Biochemist: A loop serine, hydrogen-bonded by both antibody chains in the starting model, marks this site on a DUF2795 domain-containing protein from Nocardia.

The target sequence, possibly one domain of the protein, is: MAGQTNPIQIEKYLGGVNYPVGRDVLVATAKKHSAPPAVIKVLEELPASETFDGPVQVSEATGPLT

The starting antibody Fv is: VH: EVKLVESGGGLVKPGGSLKLSCAASGFTFSKHGMSWVRQTPEKRLEWVATIGTLEDSFYSLDSVKGRFTFFRDNARNTLYLQMSSLRSEDTAMYFCSRNSPGLLGRYWGQGTLVTVSS VL: DVLMTQTPLSLPVGLGDQASISCRSSQSVVNLYGNTYLEWYLQKPGQSPKLLIYKASNRLSGVPDRFSGSGSGTDFTLKISRVEAEDLGVYYCFQYLHAPDTFGGGTKLEIK

Backbone model:
């Protein structure tokens, strides 16, 4: 991948997260980094009870909406 | 050893209030999300709420919204459930559980019984 | 809400027999990338539920290998290859992909 195949990449708004974390930390971090409302909405739709081990698990859970 | 101990259950009339506690030990409480799960007399299990690590971060059943308040005290390693406007259908054994990476219900308390009866 | 339907409601077995418990969900509990948000619990009388299987097929550490989980999408099965007395109790399936998280109604595994 040349790094330009996705119009919005959620990971660019999730820097500095100390995994594992839940959805609340992901949403708070994205807001702190000024993520667009579309990114916030995708994060808010993650499984409420899931704890994410790292960025790969977040990417797998957010799917093609990123 | 991860240990969770619920307390504060009892008998209360409809419309009443009760505050449940879940005392946690054996892990860094402030870094883990928590859940409340209840079991009715008919042995049905219901997930009630997930409580995150951030202030006021929770998600709960619609049927308890506005009646149940969830909060945590990281200094005391304790999760709380304040119940109000209790109904007979809230009668259950209430368990707390610690959320875990990649799985949910590995660690449970023993439960505390809430009975709502005229 | 996702309805989790377990069958049978009661399952009498002889010790040493195989047992098979079905769980069907009203929506898929597998996300777009194949992650499965399906767990199996055993509750013995007077005890809290105990996690046996996570992600449909992974045994929790300490769970005997006579327990196996399988399935995908909306159809899941828990099998016990040789039932022992310690296996008796009520089994619940559970999903947490779709809020609110929901349990199945339970399957009571009992002697006979």
């Amino acid at each position: 991948m040349a790094g330009q195949t996705n119009p919005i990449q959620i990971e660019k708004y999730l820097g500095g997260v100390n995994y594992p974390v839940g959805r609340d930390v992901l949403v708070a971090t994205a807001k702190k980094h000024s993520a667009p409302p579309a990114v916030i909405k995708v994060l808010e739709e993650l499984p409420a009870s899931e704890t994410f081990d790292g960025p790969v698990q977040v990417s797998e859970a957010t799917g093609p909406l990123t | 050893e991860v240990k969770l101990v619920e307390s504060g259950g009892g008998l209360v009339k409809p419309g009443g209030s009760l505050k449940l506690s879940c005392a946690a030990s054996g892990f860094t409480f402030s870094k883990h999300g928590m859940s409340w799960v209840r079991q009715t007399p008919e042995k049905r299990l219901e997930w009630v709420a997930t409580i995150g690590t951030l202030e006021d971060s929770f998600y709960s059943l619609d049927s308890v919204k506005g009646r149940f308040t969830f909060f945590r005290d990281n200094a005391r390693n304790t999760l709380y459930l304040q119940m109000s406007s209790l109904r007979s259908e809230d009668t259950a054994m209430y368990f707390c559980s610690r959320n875990s990476p990649g799985l949910l219900g590995r660690y449970w308390g023993q439960g505390t019984l809430v009975t709502v009866s005229s | 809400d996702v309805l989790m339907t377990q069958t049978p409601l009661s399952l009498p077995v002889g010790l040493g027999d195989q047992a098979s418990i079905s769980c069907r969900s009203s929506q898929s509990v597998v996300n777009l990338y194949g992650n499965t948000y399906l767990e199996w619990y055993l509750q013995k009388p007077g005890q809290s539920p105990k996690l046996l299987i996570y992600k449909a097929s992974n045994r929790l550490s300490g769970v005997p290998d006579r327990f196996s989980g399988s399935g995908s999408g909306t159809d899941f099965t828990l099998k016990i290859s040789r039932v022992e007395a310690e296996d008796l109790g009520v089994y619940y399936c559970f999903q947490y992909l779709h809020a609110p998280d929901t349990f199945g109604g339970g399957t009571k595994l009992e002697i006979k």

Structural biologist: All structures and binding changes here are computed, not measured. Numbering is sequential along each chain; H: and L: mark the heavy and light chains, and target residues have no prefix. That serine is S49, held by H:T50 and L:D101. Each design builds on the incumbent, the best so far.

Biochemist: True or false: P to S at position H:101 with Y to F at L:33 weakens binding.

Structural biologist: True, predicted binding is far weaker. In the incumbent, H:P101 rests against P20, T51 and D53, and L:Y33 against E60, G63 and P64. The variant cannot be placed reliably, and neither substitution can be blamed alone.

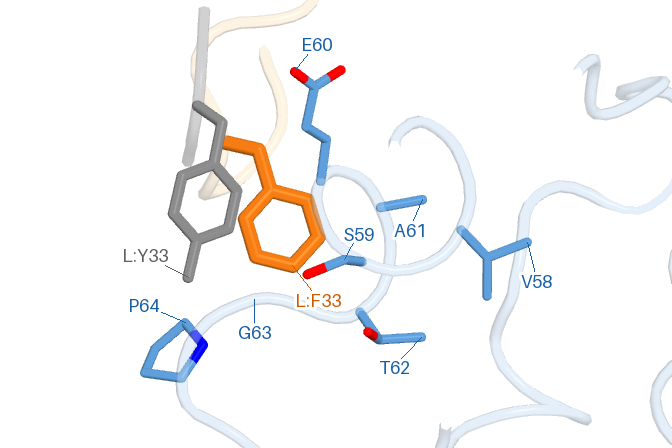
Y to F at L:33 near E60, G63 and P64, with the old side chain gray, the new orange and target residues blue. Throughout, dashed lines are the polar contacts of just the one model drawn; the text goes by what most predictions agree on, which may be fewer bonds.

Biochemist: How would you classify L to M at H:54, Y to S at L:33 and Y to N at L:37?

Structural biologist: Strongly affinity-reducing in the prediction. H:L54 normally touches D24 and V25, while L:Y37 meets P47 and hydrogen-bonds to E50. Removing both rings may cost packing, but no dependable pose emerges to check.

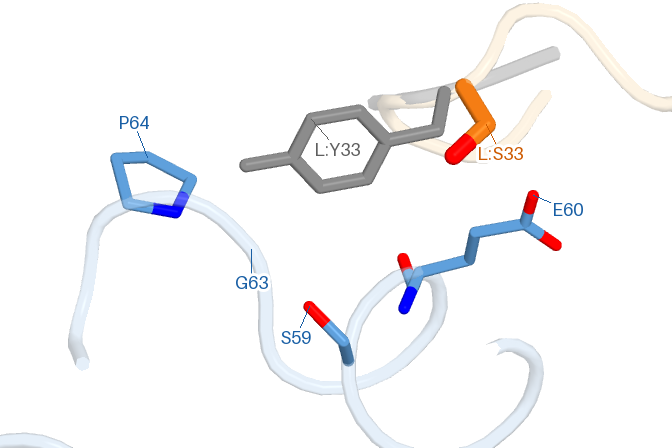
Y to S at L:33, overlaid on the earlier pose near E60, G63 and P64.

Biochemist: Does L to D at H:54 with L to R at L:32 improve or worsen binding?

Structural biologist: It worsens predicted binding. The arginine trades leucine's P64 contact for a salt bridge with E45, but H:D54 only grazes V25. The pose shifts, and H:53, H:54 and H:57 lose their hydrogen bonds to D24, which plausibly repels the new carboxylate.

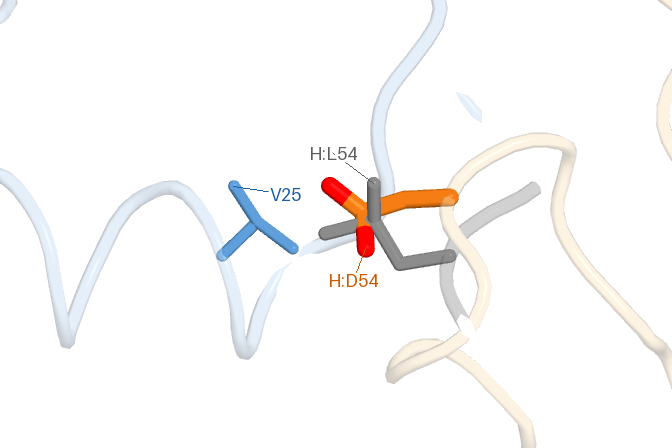
L to D at H:54 beside V25, with the old binder overlaid on the new pose.

Biochemist: Is it true that P to L at H:101, Y to E at L:33 and Y to L at L:37 loosen binding?

Structural biologist: Yes, modelled binding falls sharply. The rings that meet P20, P64 and P47 all go together, and the complex is too uncertain to show what replaces them.

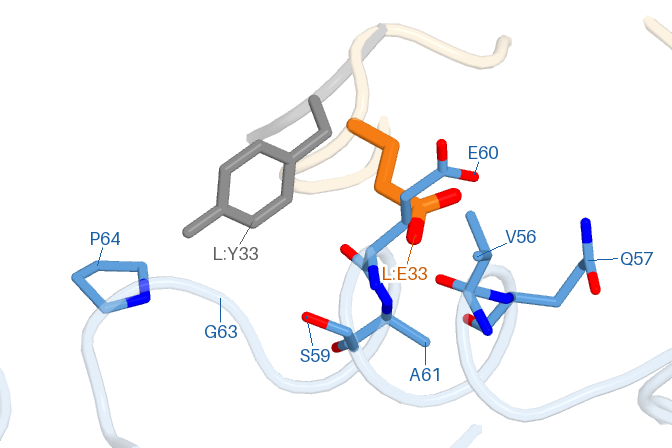
Y to E at L:33, overlaid on the earlier pose near E60 and P64.

Biochemist: Classify Y to K at H:59 with G to D at H:102.

Structural biologist: Greatly affinity-reducing, as computed. H:Y59 lies against A48, and H:G102 just reaches T51. Charges may fit poorly there, though without a trustworthy pose that is conjecture.

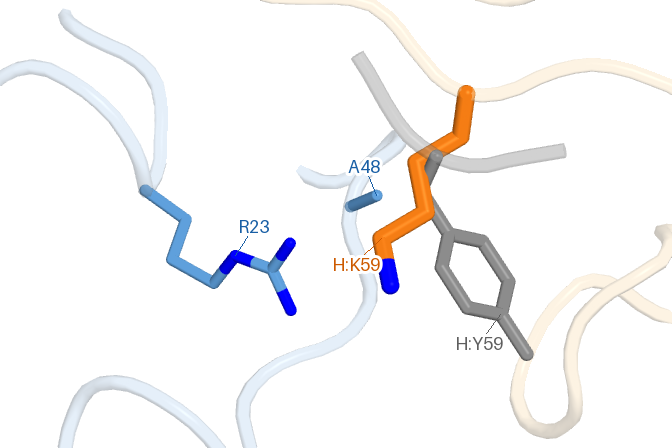
Y to K at H:59 near R23 and A48.

Biochemist: Do Y to N at H:59, N to K at L:31 and D to S at L:101 help or hurt?

Structural biologist: They hurt predicted binding badly, leaving no reliable placement. L:N31 only brushes E60 and A61, so I suspect the loss of the ring on A48 or the carboxylate holding S49.

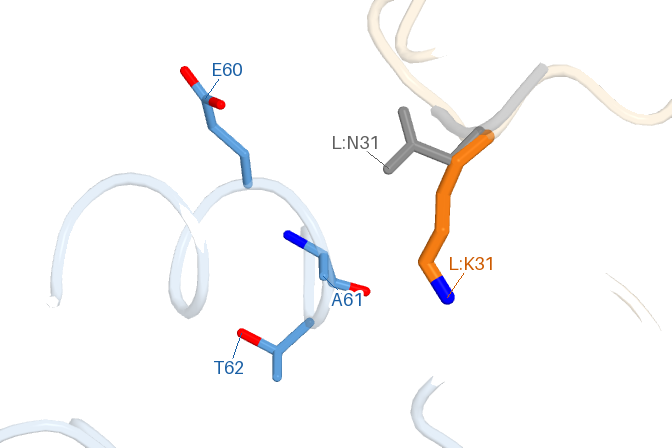
N to K at L:31, overlaid on the earlier pose near E60, A61 and T62.

Biochemist: True or false: P to L at H:101 with Y to F at L:33 binds less tightly than the incumbent.

Structural biologist: True, by a wide predicted margin, with the pose unresolved. Proline both contacts T51 and restrains its own loop, which may matter, but the tyrosine hydroxyl disappears alongside it again.

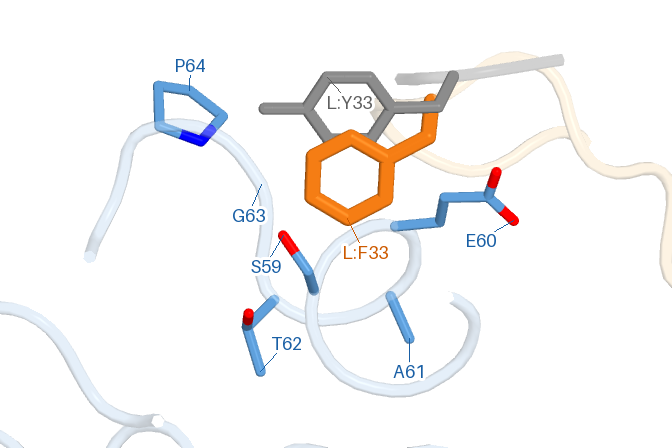
Y to F at L:33, overlaid on the earlier pose near E60, G63 and P64.

Biochemist: Where do you class G to E at H:52 with N to D at L:31?

Structural biologist: As a large loss of expected affinity. The original residues skim D24 and E60 respectively, so each substitution puts acid near acid. Repulsion or crowding is plausible, but the new contacts are unknown.

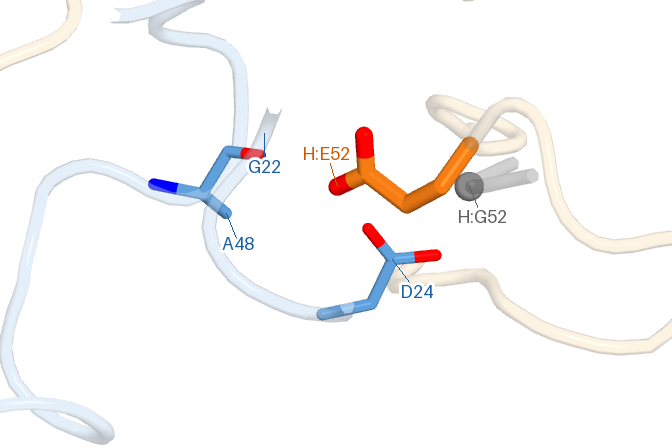
G to E at H:52, overlaid on the earlier pose near G22, D24 and A48.

Biochemist: Does G to V at H:33 with L to R at L:32 improve or worsen binding?

Structural biologist: It improves predicted binding and becomes the incumbent. Where glycine has no stable contact, H:V33 presses against S49 and E50, and its backbone hydrogen-bonds to T51. L:R32 again leaves P64 to pair with E45. The pose shifts, bringing H:K31 onto P20 and H:T53 onto V21, while L:Y37 releases E50. Valine probably fills unused space, though its contribution is not isolated.

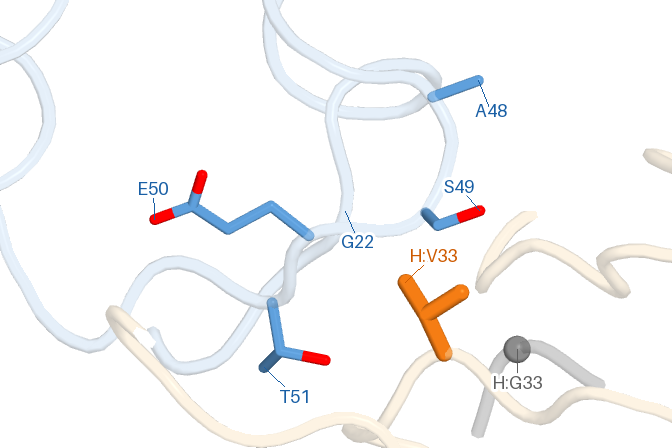
G to V at H:33 beside S49, E50 and T51.

Biochemist: True or false: G to K at H:52 with Y to V at L:37 weakens binding.

Structural biologist: True, the computed drop is large. Lysine gains packing against D24, but the short valine loses tyrosine's contact with P47. H:T53 also lets go of V21 and G22, suggesting that lysine crowds its neighbour.

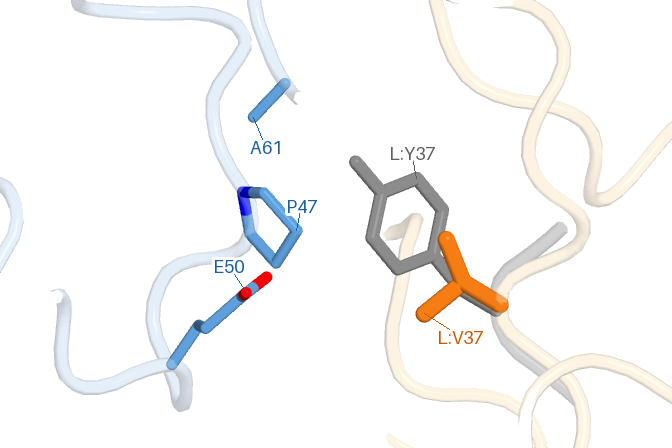
Y to V at L:37 near P47, E50 and A61.

Biochemist: Classify T to H at H:53 with Y to R at L:37.

Structural biologist: Strongly affinity-reducing in the model. Histidine keeps most of threonine's contacts and adds packing on D24 and V25, while arginine exchanges P47 for a salt bridge with E50. Meanwhile H:V33 and H:G102 lose E50. These contacts do not fully explain so large a fall.

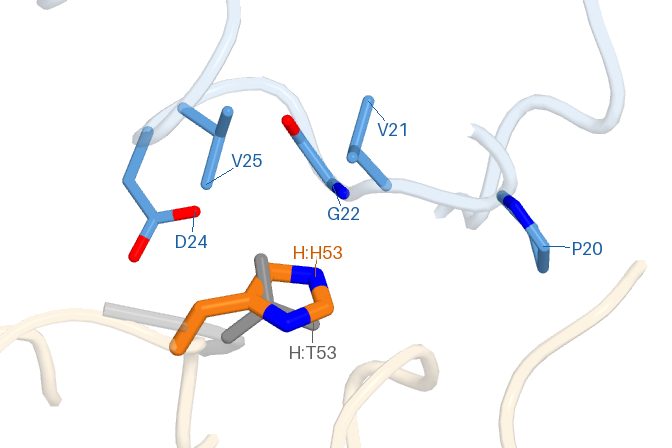
T to H at H:53 beside V21, G22, D24 and V25.

Biochemist: Is binding better or worse with H to F at H:32 and Y to F at L:33?

Structural biologist: Better, by prediction, and both carry forward. H:F32 keeps T51 and adds P20. L:F33 keeps T62 and G63 and adds V42 and L65, nonpolar partners that suit a ring without a hydroxyl. Its earlier failures may therefore reflect losing H:P101, although the pose also differs now.

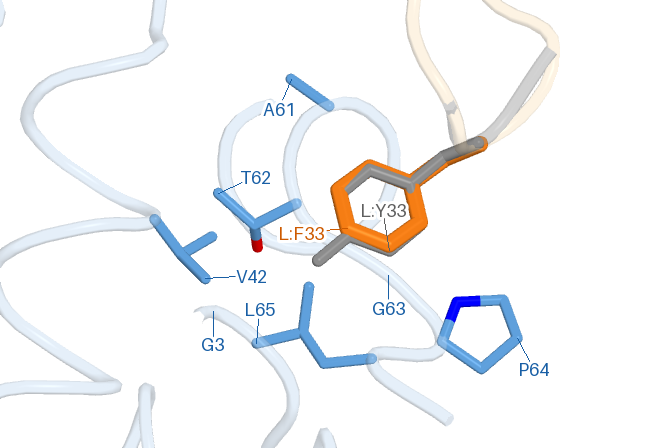
Y to F at L:33 among V42, T62, G63 and L65.

Biochemist: True or false: G to S at H:52, T to D at H:53 and S to G at H:100 loosen binding.

Structural biologist: False; predicted binding tightens, making this the incumbent. H:S52 hydrogen-bonds to D24, which glycine hardly reaches. H:D53 keeps the bond to G22's backbone, gives up V21 and D24, and touches V25. H:Y59 gains hydrogen bonds to R23 and D24, while H:L54 and H:S57 lose theirs to D24. H:100 still only skims T51, so the gain probably comes from the rearrangement around D24.

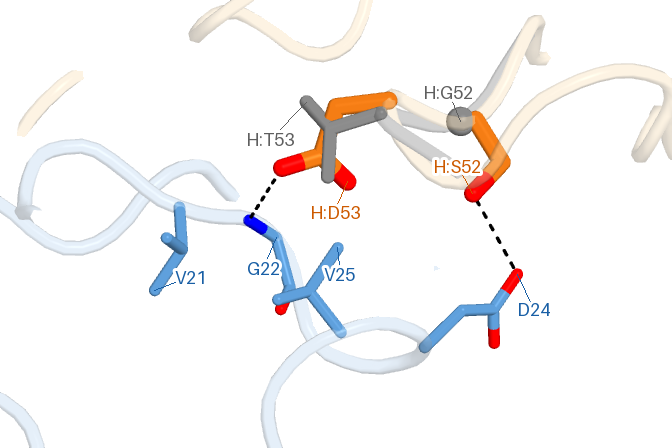
T to D at H:53 and G to S at H:52 beside G22, D24 and V25.

Biochemist: How do you classify K to E at H:31, S to R at H:52 and L to H at H:54?

Structural biologist: Sharply affinity-reducing, as modelled. H:E31 keeps P20 but loses lysine's bond to the Y19 backbone, and H:H54 retains D24 and V25. H:R52 forms a salt bridge with D24 but approaches the positive R23, and H:Y59 loses its bonds to both. Bulk and repulsion may outweigh the new pairing.

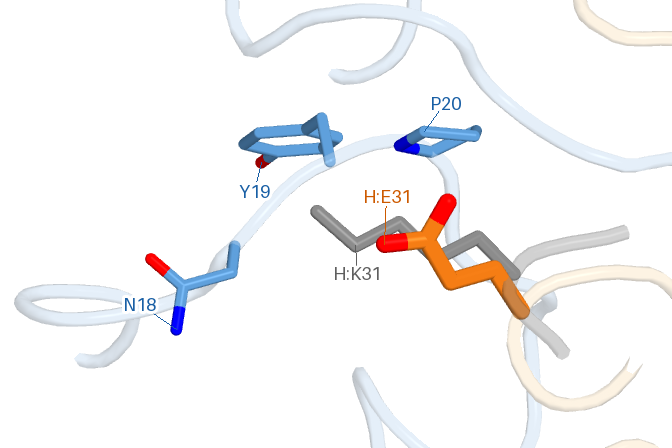
K to E at H:31 beside N18, Y19 and P20.

Biochemist: Does G to Q at H:102 with F to T at L:33 improve or worsen binding?

Structural biologist: Neither; the prediction is about level, so the incumbent stays. The backbone hydrogen bond from H:102 moves from T51 to D53, which H:P101 stops touching. L:T33 gives up V42 and P64 but bonds to A61's backbone. Gains and losses seem to cancel.

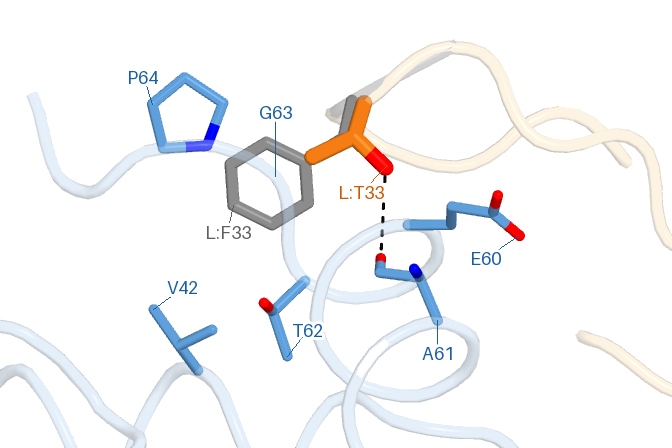
F to T at L:33 near V42, A61, T62 and P64.

Biochemist: Which design is best overall?

Structural biologist: The one carrying H:F32, H:V33, H:S52, H:D53, H:G100, L:R32 and L:F33. It is predicted to bind far better than the start, with a confidently modelled interface.

Its sequence is: VH: EVKLVESGGGLVKPGGSLKLSCAASGFTFSKFVMSWVRQTPEKRLEWVATISDLEDSFYSLDSVKGRFTFFRDNARNTLYLQMSSLRSEDTAMYFCSRNGPGLLGRYWGQGTLVTVSS VL: DVLMTQTPLSLPVGLGDQASISCRSSQSVVNRFGNTYLEWYLQKPGQSPKLLIYKASNRLSGVPDRFSGSGSGTDFTLKISRVEAEDLGVYYCFQYLHAPDTFGGGTKLEIK

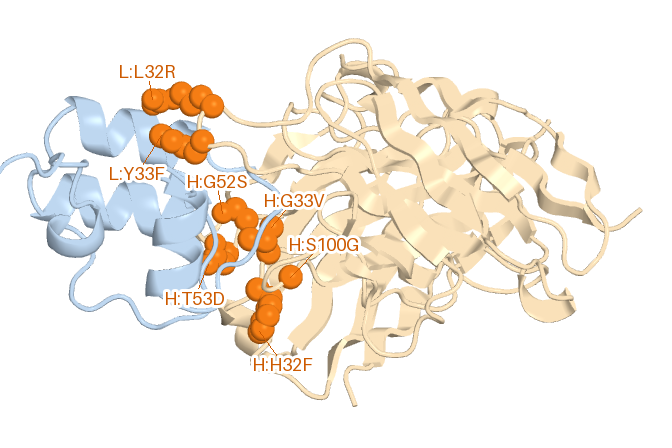
The whole final complex, target pale blue and binder pale orange, with side chains that differ from the start as orange spheres.

Biochemist: What does this target want from a binder?

Structural biologist: The predictions favor enclosing the S49 loop, with hydrogen bonds from H:T50, H:N99 and L:D101, nonpolar packing from H:V33 and H:L104, and backbone bonds to T51. Around D24 they favor a small hydroxyl at H:52, aspartate at H:53, leucine at H:54 and tyrosine at H:59. Aromatic rings suit H:32 against P20 and L:37 against P47, and arginine at L:32 complements E45. Phenylalanine at L:33 covers V42 and P64, though threonine appears tolerable.

They disfavor long charged residues at H:52, an acid at H:54, and replacing H:P101, H:Y59 or L:Y37. Since substitutions always come in groups here, those are inferences. A new salt bridge is no guarantee of predicted improvement, particularly when existing packing and hydrogen bonds are lost alongside it.